Sequence edits in a minibinder against a Zn-ribbon domain-containing OB-fold protein

The target is an Actinomycetes Zn-ribbon domain-containing OB-fold protein, or possibly one domain of it: MSAISDEEVLARFPRTAIDHDNKHYYKGLLERKLLVNRCRACGSWRQPPRPICSDCWSTDIEPVEVSGRAVIHLLIFLHQGPPAPGVDYSTPYPVAVVELEEQEGLRFSTTIVNADPQTLRIGLPVTLTWLERDGNPFPAFSPASPASPASPASV

The starting design, a 75-residue minibinder, is: GKEVYKLIDEEIIDLVLDWLREFFPGYDDEIWDGLEKEDENMIEFEVFFDSKDISDFITLKKDDDRYAVYIKRIR

Structure prediction before any mutation:
Amino acid sequence: MSAISDEEVLARFPRTAIDHDNKHYYKGLLERKLLVNRCRACGSWRQPPRPICSDCWSTDIEPVEVSGRAVIHLLIFLHQGPPAPGVDYSTPYPVAVVELEEQEGLRFSTTIVNADPQTLRIGLPVTLTWLERDGNPFPAFSPASPASPASPASV
Amino acid sequence: GKEVYKLIDEEIIDLVLDWLREFFPGYDDEIWDGLEKEDENMIEFEVFFDSKDISDFITLKKDDDRYAVYIKRIR
């Protein structure tokens, strides 16, 4: 029932070059899942998608949902750029590479939301959240909230 | 003599290019030129997306530990 067809994903992302290797990532977005390819033979994760595992040369590659936990690895702030839906350059707009917890060196390029840009720094823990672009869910990351310990009598 | 002061890791440039690809899906072709920086904390360069005949002028400014990026479509 909820399986996204190849025809539907092509229709929803008409300007995206979707192929056999990357289609599951885009199908995942439509279900608000971040799917990253993992080799079944050796367990190595890969982003962006490739048809053959670079570590063991297996073609047995599967999309696997990641936990959504990451740390900021690289960070830039866009103050000016082309007009883009949902982008406010006056904040400025943070853009980052995050390292996903599943594997050292597993990197994903994204934006950081729900944060004062002044508080962002390399190494900051972040978690997956979602924004909308052109009617489609797109992944973003927000700082992992340090919460006060919850108790019935405390603030 | 321009001094290409490799203050800017190639990974930072790659992140800027990833951002541009987000709004121009299907671009795999890019050509860029390093431009002479105006001071020690600024690098300017042009990116050309051959398949779309598009050029962006990119200014990267380092202010303390932050990279401020300015992207201007020029073609």

The site is a largely hydrophobic group of target strands and an adjoining proline-rich loop. The binder's first helix lays Ile12, Leu15 and Trp19 across a patch that includes target Leu74, Ile76, Leu78 and Val95. Its fourth strand pairs with target Phe77, His79 and Gln80 through the backbones of Tyr67, Val69 and Ile71. All structures, and all gains, losses and ties in binding, are computed rather than measured. Each variant is built on and compared with the current lead, initially the starting design.

Variant 1 changes Ile12 to Thr and Ala68 to Val, and predicted binding is much weaker. In the first helix, Ile12 rests against target Leu74 and Ile76, which the smaller, more polar threonine only grazes. Val68, in the fourth strand, keeps alanine's contact with target His79. Lost hydrophobic packing at position 12 is the likelier cause, although the edits are not tested separately.

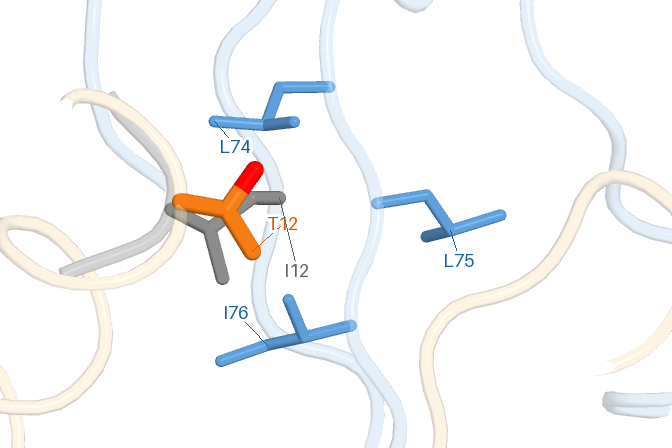
Binder Ile12 to Thr beside target Leu74, Leu75 and Ile76, with the old side chain gray, the new one orange and target residues blue. In every panel, a dashed line is a polar contact in that particular model; the text goes by what most predictions agree on, which may be fewer bonds.

Variant 2, Phe23 to Tyr with Tyr67 to Met, leaves predicted binding about the same. The ring at helix position 23 stays against target Ala84 while trading Pro85 for Val87 and Arg133. Met67 preserves both the contact with target Ile76 and the backbone hydrogen bond to Phe77, suggesting that this strand position does not need a ring. The starting design remains the current lead.

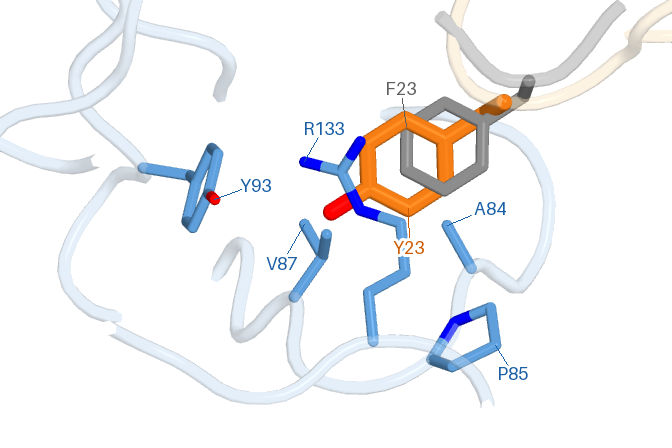
Binder Phe23 to Tyr near target Ala84, Pro85, Val87 and Arg133.

Variant 3 changes Phe24 to Val and Leu60 to Ile, and predicted binding is stronger. Phe24, in the loop after the first helix, has no consistent target contact, whereas valine meets the nonpolar ring of target Pro82. Position 60, in the third strand, stays out of the interface. Elsewhere, binder Trp19 and Phe23 gain contacts with target Ala84 and Phe138, respectively, while the losses include the salt bridge from binder Glu11 to target Arg107. A better fit against the target loop may explain the gain, but neither edit can be credited alone. Both are carried forward.

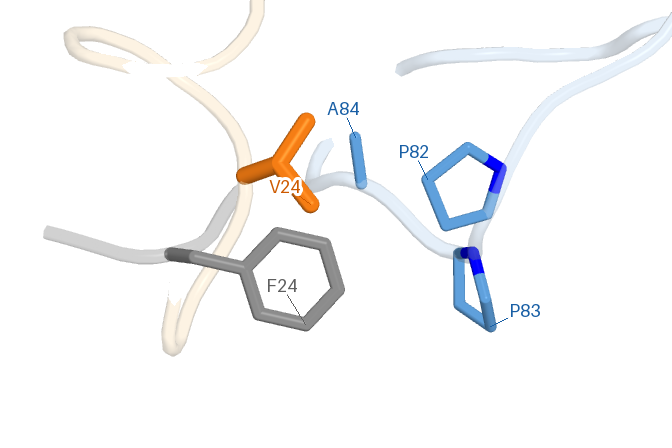
Binder Phe24 to Val near target Pro82, Pro83 and Ala84, with the old binder superimposed on the new pose.

In variant 4, Pro25 to Thr and Arg66 to Ile make predicted binding much weaker. The binder cannot be placed reliably, so only the old contacts offer clues. Loop residue Pro25 merely brushes target Pro83, but Arg66, in the fourth strand, lies against target Phe77 and hydrogen-bonds to the backbone of Pro117 and Leu120. An isoleucine side chain cannot form those bonds, and removing proline may also loosen the binder's loop.

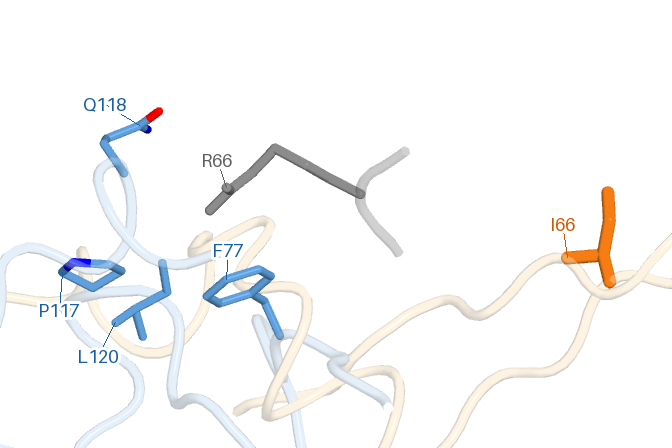
Binder Arg66 to Ile, overlaid on the earlier pose, with target Phe77, Pro117, Gln118 and Leu120.

Variant 5 combines Val69 to Glu with Tyr70 to Phe; predicted binding is far weaker, with no dependable model of the complex. In the current lead, Val69 sits against target Ile76 and Leu78 within the strand pairing, and Tyr70 contacts target His79 and Gln80. Placing a charge on that hydrophobic patch plausibly costs more than removing the tyrosine hydroxyl.

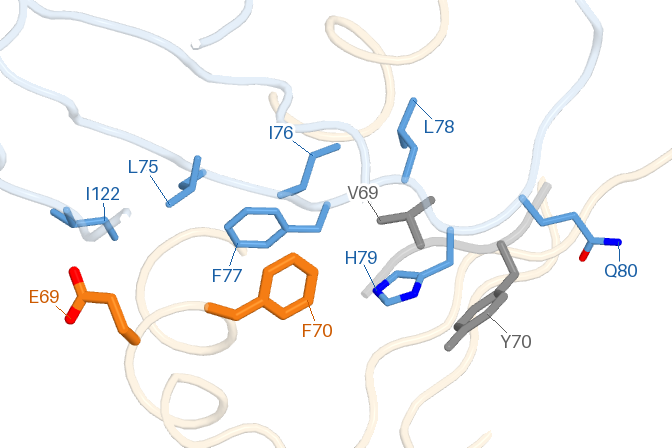
Binder Val69 to Glu and Tyr70 to Phe, overlaid on the earlier pose, with target Ile76, Leu78, His79 and Gln80.

With Glu11 to Val and Tyr67 to Val, variant 6 is essentially unchanged in predicted binding. Helix position 11 touches target Leu74 with either side chain. Val67 retains the packing against target Ile76 and the backbone bond to Phe77, as methionine does, which fits a position that accepts several hydrophobic shapes. Neither edit is kept.

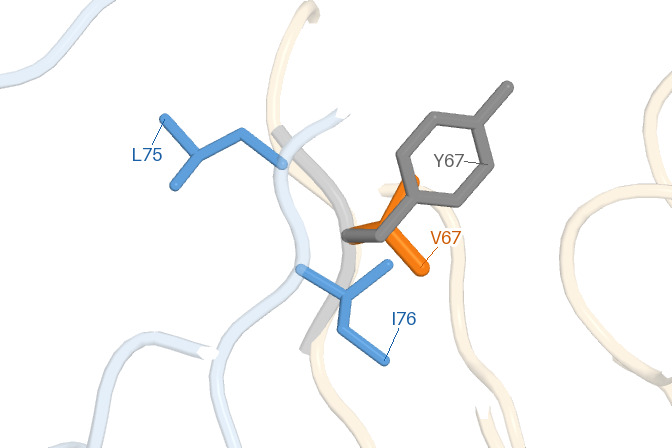
Binder Tyr67 to Val beside target Leu75 and Ile76.

Variant 7 changes Thr59 to Ile and Ala68 to Asn, and predicted binding holds level. Position 59, in the third strand, makes no lasting target contact in either form. Asn68 adds a hydrogen bond to target His79, but such a bond may do little more than replace bonds to water. The current lead stands.

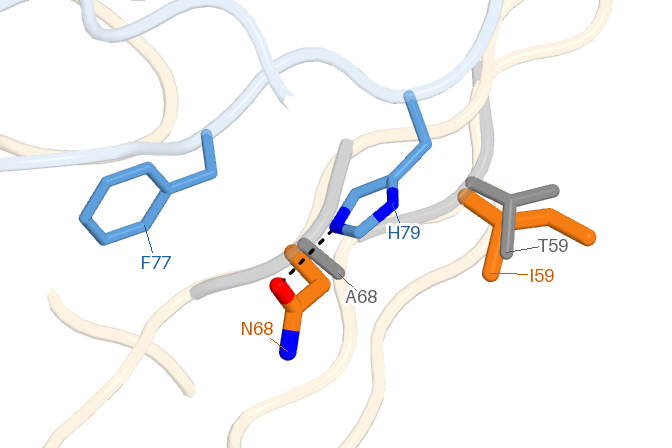
Binder Ala68 to Asn and Thr59 to Ile, shown with target Phe77 and His79.

Variant 8 pairs Phe23 to Tyr with Val69 to Ile, without appreciably changing predicted binding. Tyr23 keeps its contact with target Arg133, loses Phe138 and forms a hydrogen bond to the backbone of Ser109. Ile69 maintains the strand pairing and packs against target Phe77 as well as Ile76 and Leu78. A slightly larger nonpolar residue appears to fit here, but the pair brings no net benefit and is dropped.

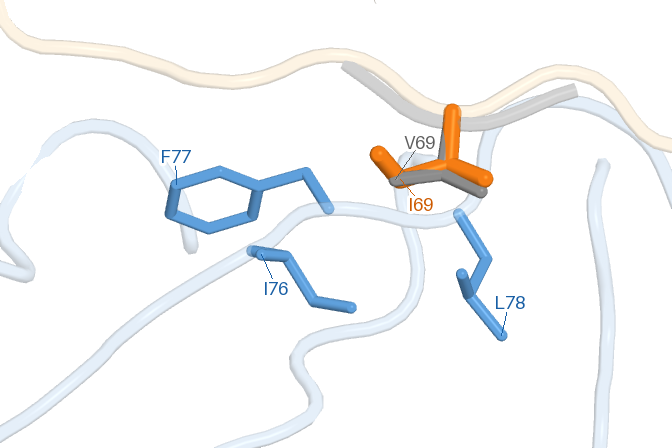
Binder Val69 to Ile beside target Ile76, Phe77 and Leu78.

For variant 9, Arg66 to Val and Tyr70 to His, predicted binding is much weaker. No reliable placement emerges. Valine cannot reproduce the arginine's hydrogen bonds to target Pro117 and Leu120, while histidine offers a smaller, more polar ring to target His79 and Gln80. The resemblance to variant 4 points toward Arg66, though both edits may contribute.

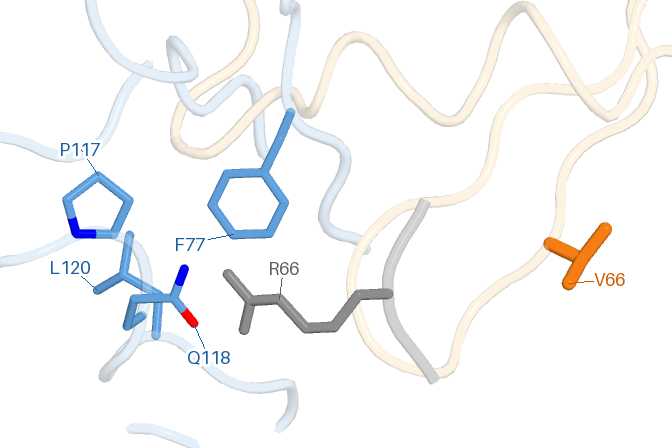
Binder Arg66 to Val, overlaid on the earlier pose, with target Phe77, Pro117, Gln118 and Leu120.

Variant 10 changes Ile13 to Val and Trp19 to Phe, both in the first helix, and predicted binding is about the same. Position 13 has no regular target partner before or after. Trp19 contacts target Leu78, Ala84 and Val95; phenylalanine gives up Ala84 but adds Val87, Tyr89 and Tyr93. The smaller ring seems to serve this hydrophobic pocket comparably well. Neither edit is adopted.

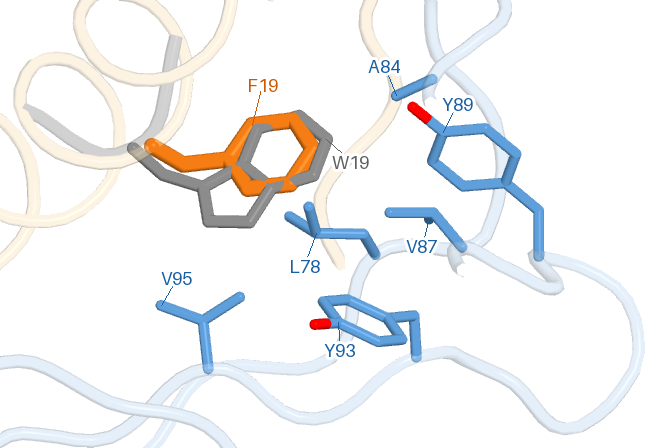
Binder Trp19 to Phe among target Leu78, Ala84, Val87, Tyr89, Tyr93 and Val95.

Leu15 to Ile and Arg66 to Ile, in variant 11, give far weaker predicted binding and leave the binder's position uncertain. In the current lead, Leu15 lies on target Ile76, Val95, Ala96 and Val97, and isoleucine's different branching could disturb that fit. However, the loss of the Arg66 hydrogen bonds could suffice, so the result says little about position 15.

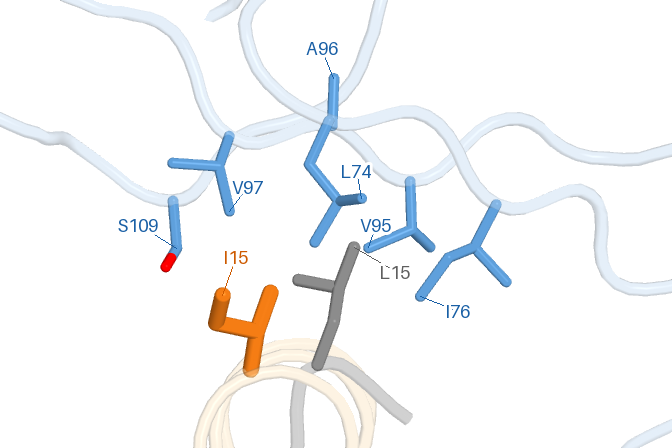
Binder Leu15 to Ile near target Ile76, Val95, Ala96 and Val97.

Variant 12 combines Trp19 to Phe with Arg66 to Ile, and predicted binding is again much weaker. Phe19 makes the same contacts as in variant 10, but Ile66 no longer engages the target and the binder shifts. Neighboring Tyr67 loses both its packing against target Ile76 and its backbone bond to Phe77. Since Phe19 is tolerated in variant 10, the edit at 66 is the probable cause, suggesting that arginine secures this end of the paired strand.

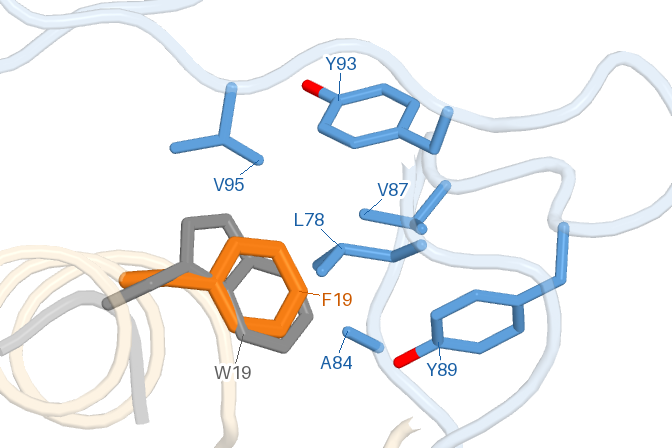
Binder Trp19 to Phe in variant 12, with target Leu78, Val87, Tyr89, Tyr93 and Val95.

In variant 13, Trp19 to Phe and Trp32 to Asp leave predicted binding little changed. Phe19 again reaches target Val87, Tyr89 and Tyr93 while keeping Leu78 and Val95. Loop position 32 has no persistent target contact with either residue, which may explain why so large a chemical change is tolerated. The current lead is retained.

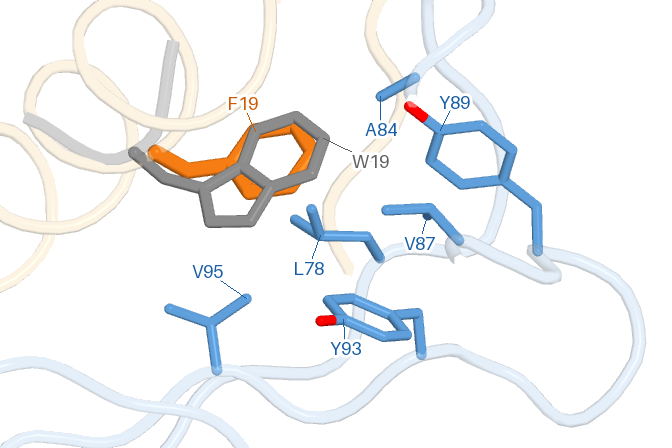
Binder Trp19 to Phe in variant 13, with target Leu78, Val87, Tyr89, Tyr93 and Val95.

Variant 14 changes Val16 to Leu and Trp19 to Asp, and predicted binding is far weaker. Helix position 16 now reaches target Leu78 as well as Ile76, but Asp19 keeps only the contact with target Val95. Given that phenylalanine is tolerated, the likely problem is a short, charged side chain in a pocket suited to a nonpolar ring, although a contribution from Leu16 is not excluded.

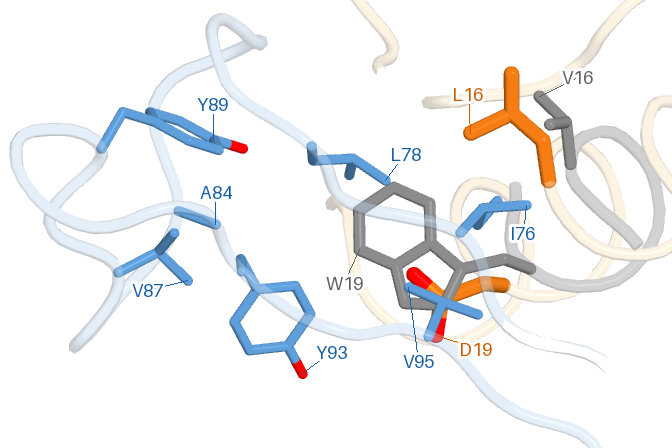
Binder Trp19 to Asp and Val16 to Leu near target Ile76, Leu78, Ala84 and Val95.

Variant 15 pairs Leu15 to Gln with Asp18 to Glu, and predicted binding is stronger. Gln15 keeps leucine's contacts with target Ile76 and Val97, gives up Val95 and Ala96, and hydrogen-bonds to Ser109. Its carbon chain and amide tip appear suited to the boundary between hydrophobic and polar surface. Helix position 18 has no stable target contact in either design, though glutamate generally favors helices more than aspartate and may share the credit. Binder Ile12 also regains target Leu74, and binder Asp65 meets target Ile122. This variant becomes the current lead.

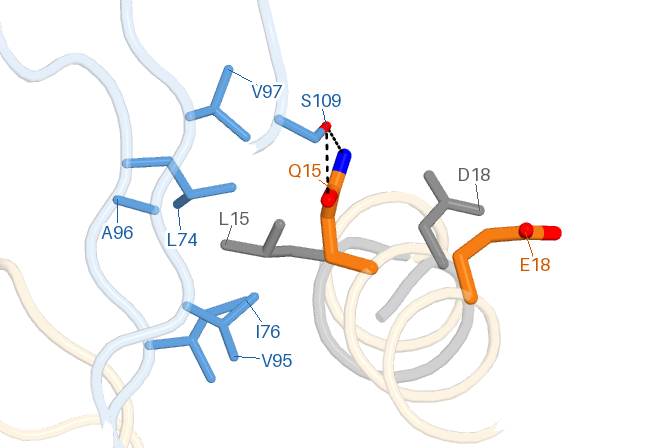
Binder Leu15 to Gln and Asp18 to Glu, with target Ile76, Val95, Val97 and Ser109.

With Ala68 to Asn and Tyr70 to Phe, variant 16 roughly matches the current lead in predicted binding. Asn68 replaces alanine's glancing contact with packing and a hydrogen bond to target His79, while Phe70 keeps target His79 but loses Gln80. As in variant 7, the added bond comes with no overall gain, and the edits are not kept.

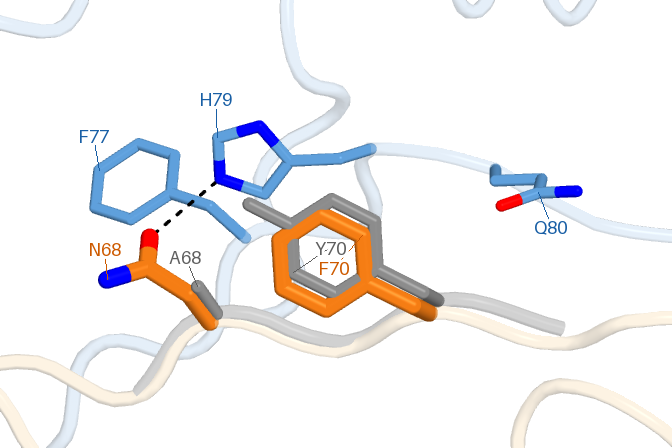
Binder Tyr70 to Phe and Ala68 to Asn beside target Phe77, His79 and Gln80.

The best design overall is variant 15, with stronger predicted binding than the start and a confidently modelled interface. It carries Leu15 to Gln, Asp18 to Glu, Phe24 to Val and Leu60 to Ile: GKEVYKLIDEEIIDQVLEWLREFVPGYDDEIWDGLEKEDENMIEFEVFFDSKDISDFITIKKDDDRYAVYIKRIR

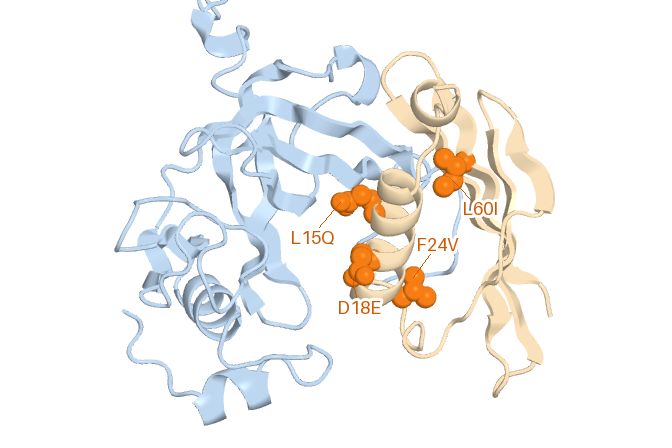
The final complex, with the target pale blue, the binder pale orange and side chains that differ from the start as orange spheres.

The predictions favor a binder that pairs a strand with target Phe77 to Gln80 and covers the adjacent hydrophobic patch with a helix. On the binder's strand, they favor Arg66 for its bonds to the target backbone and a nonpolar valine or isoleucine at 69, while positions 67 and 68 are more permissive. On the helix, they favor isoleucine at 12 and tryptophan or phenylalanine at 19, with phenylalanine or tyrosine accepted at 23. Gln15 reaching target Ser109 and Val24 against target Pro82 accompany the predicted gains, each alongside a second edit. The changes to avoid, as inferred from paired edits, are an aliphatic residue at 66, an acidic residue at 19 or 69, and probably a small polar residue at 12.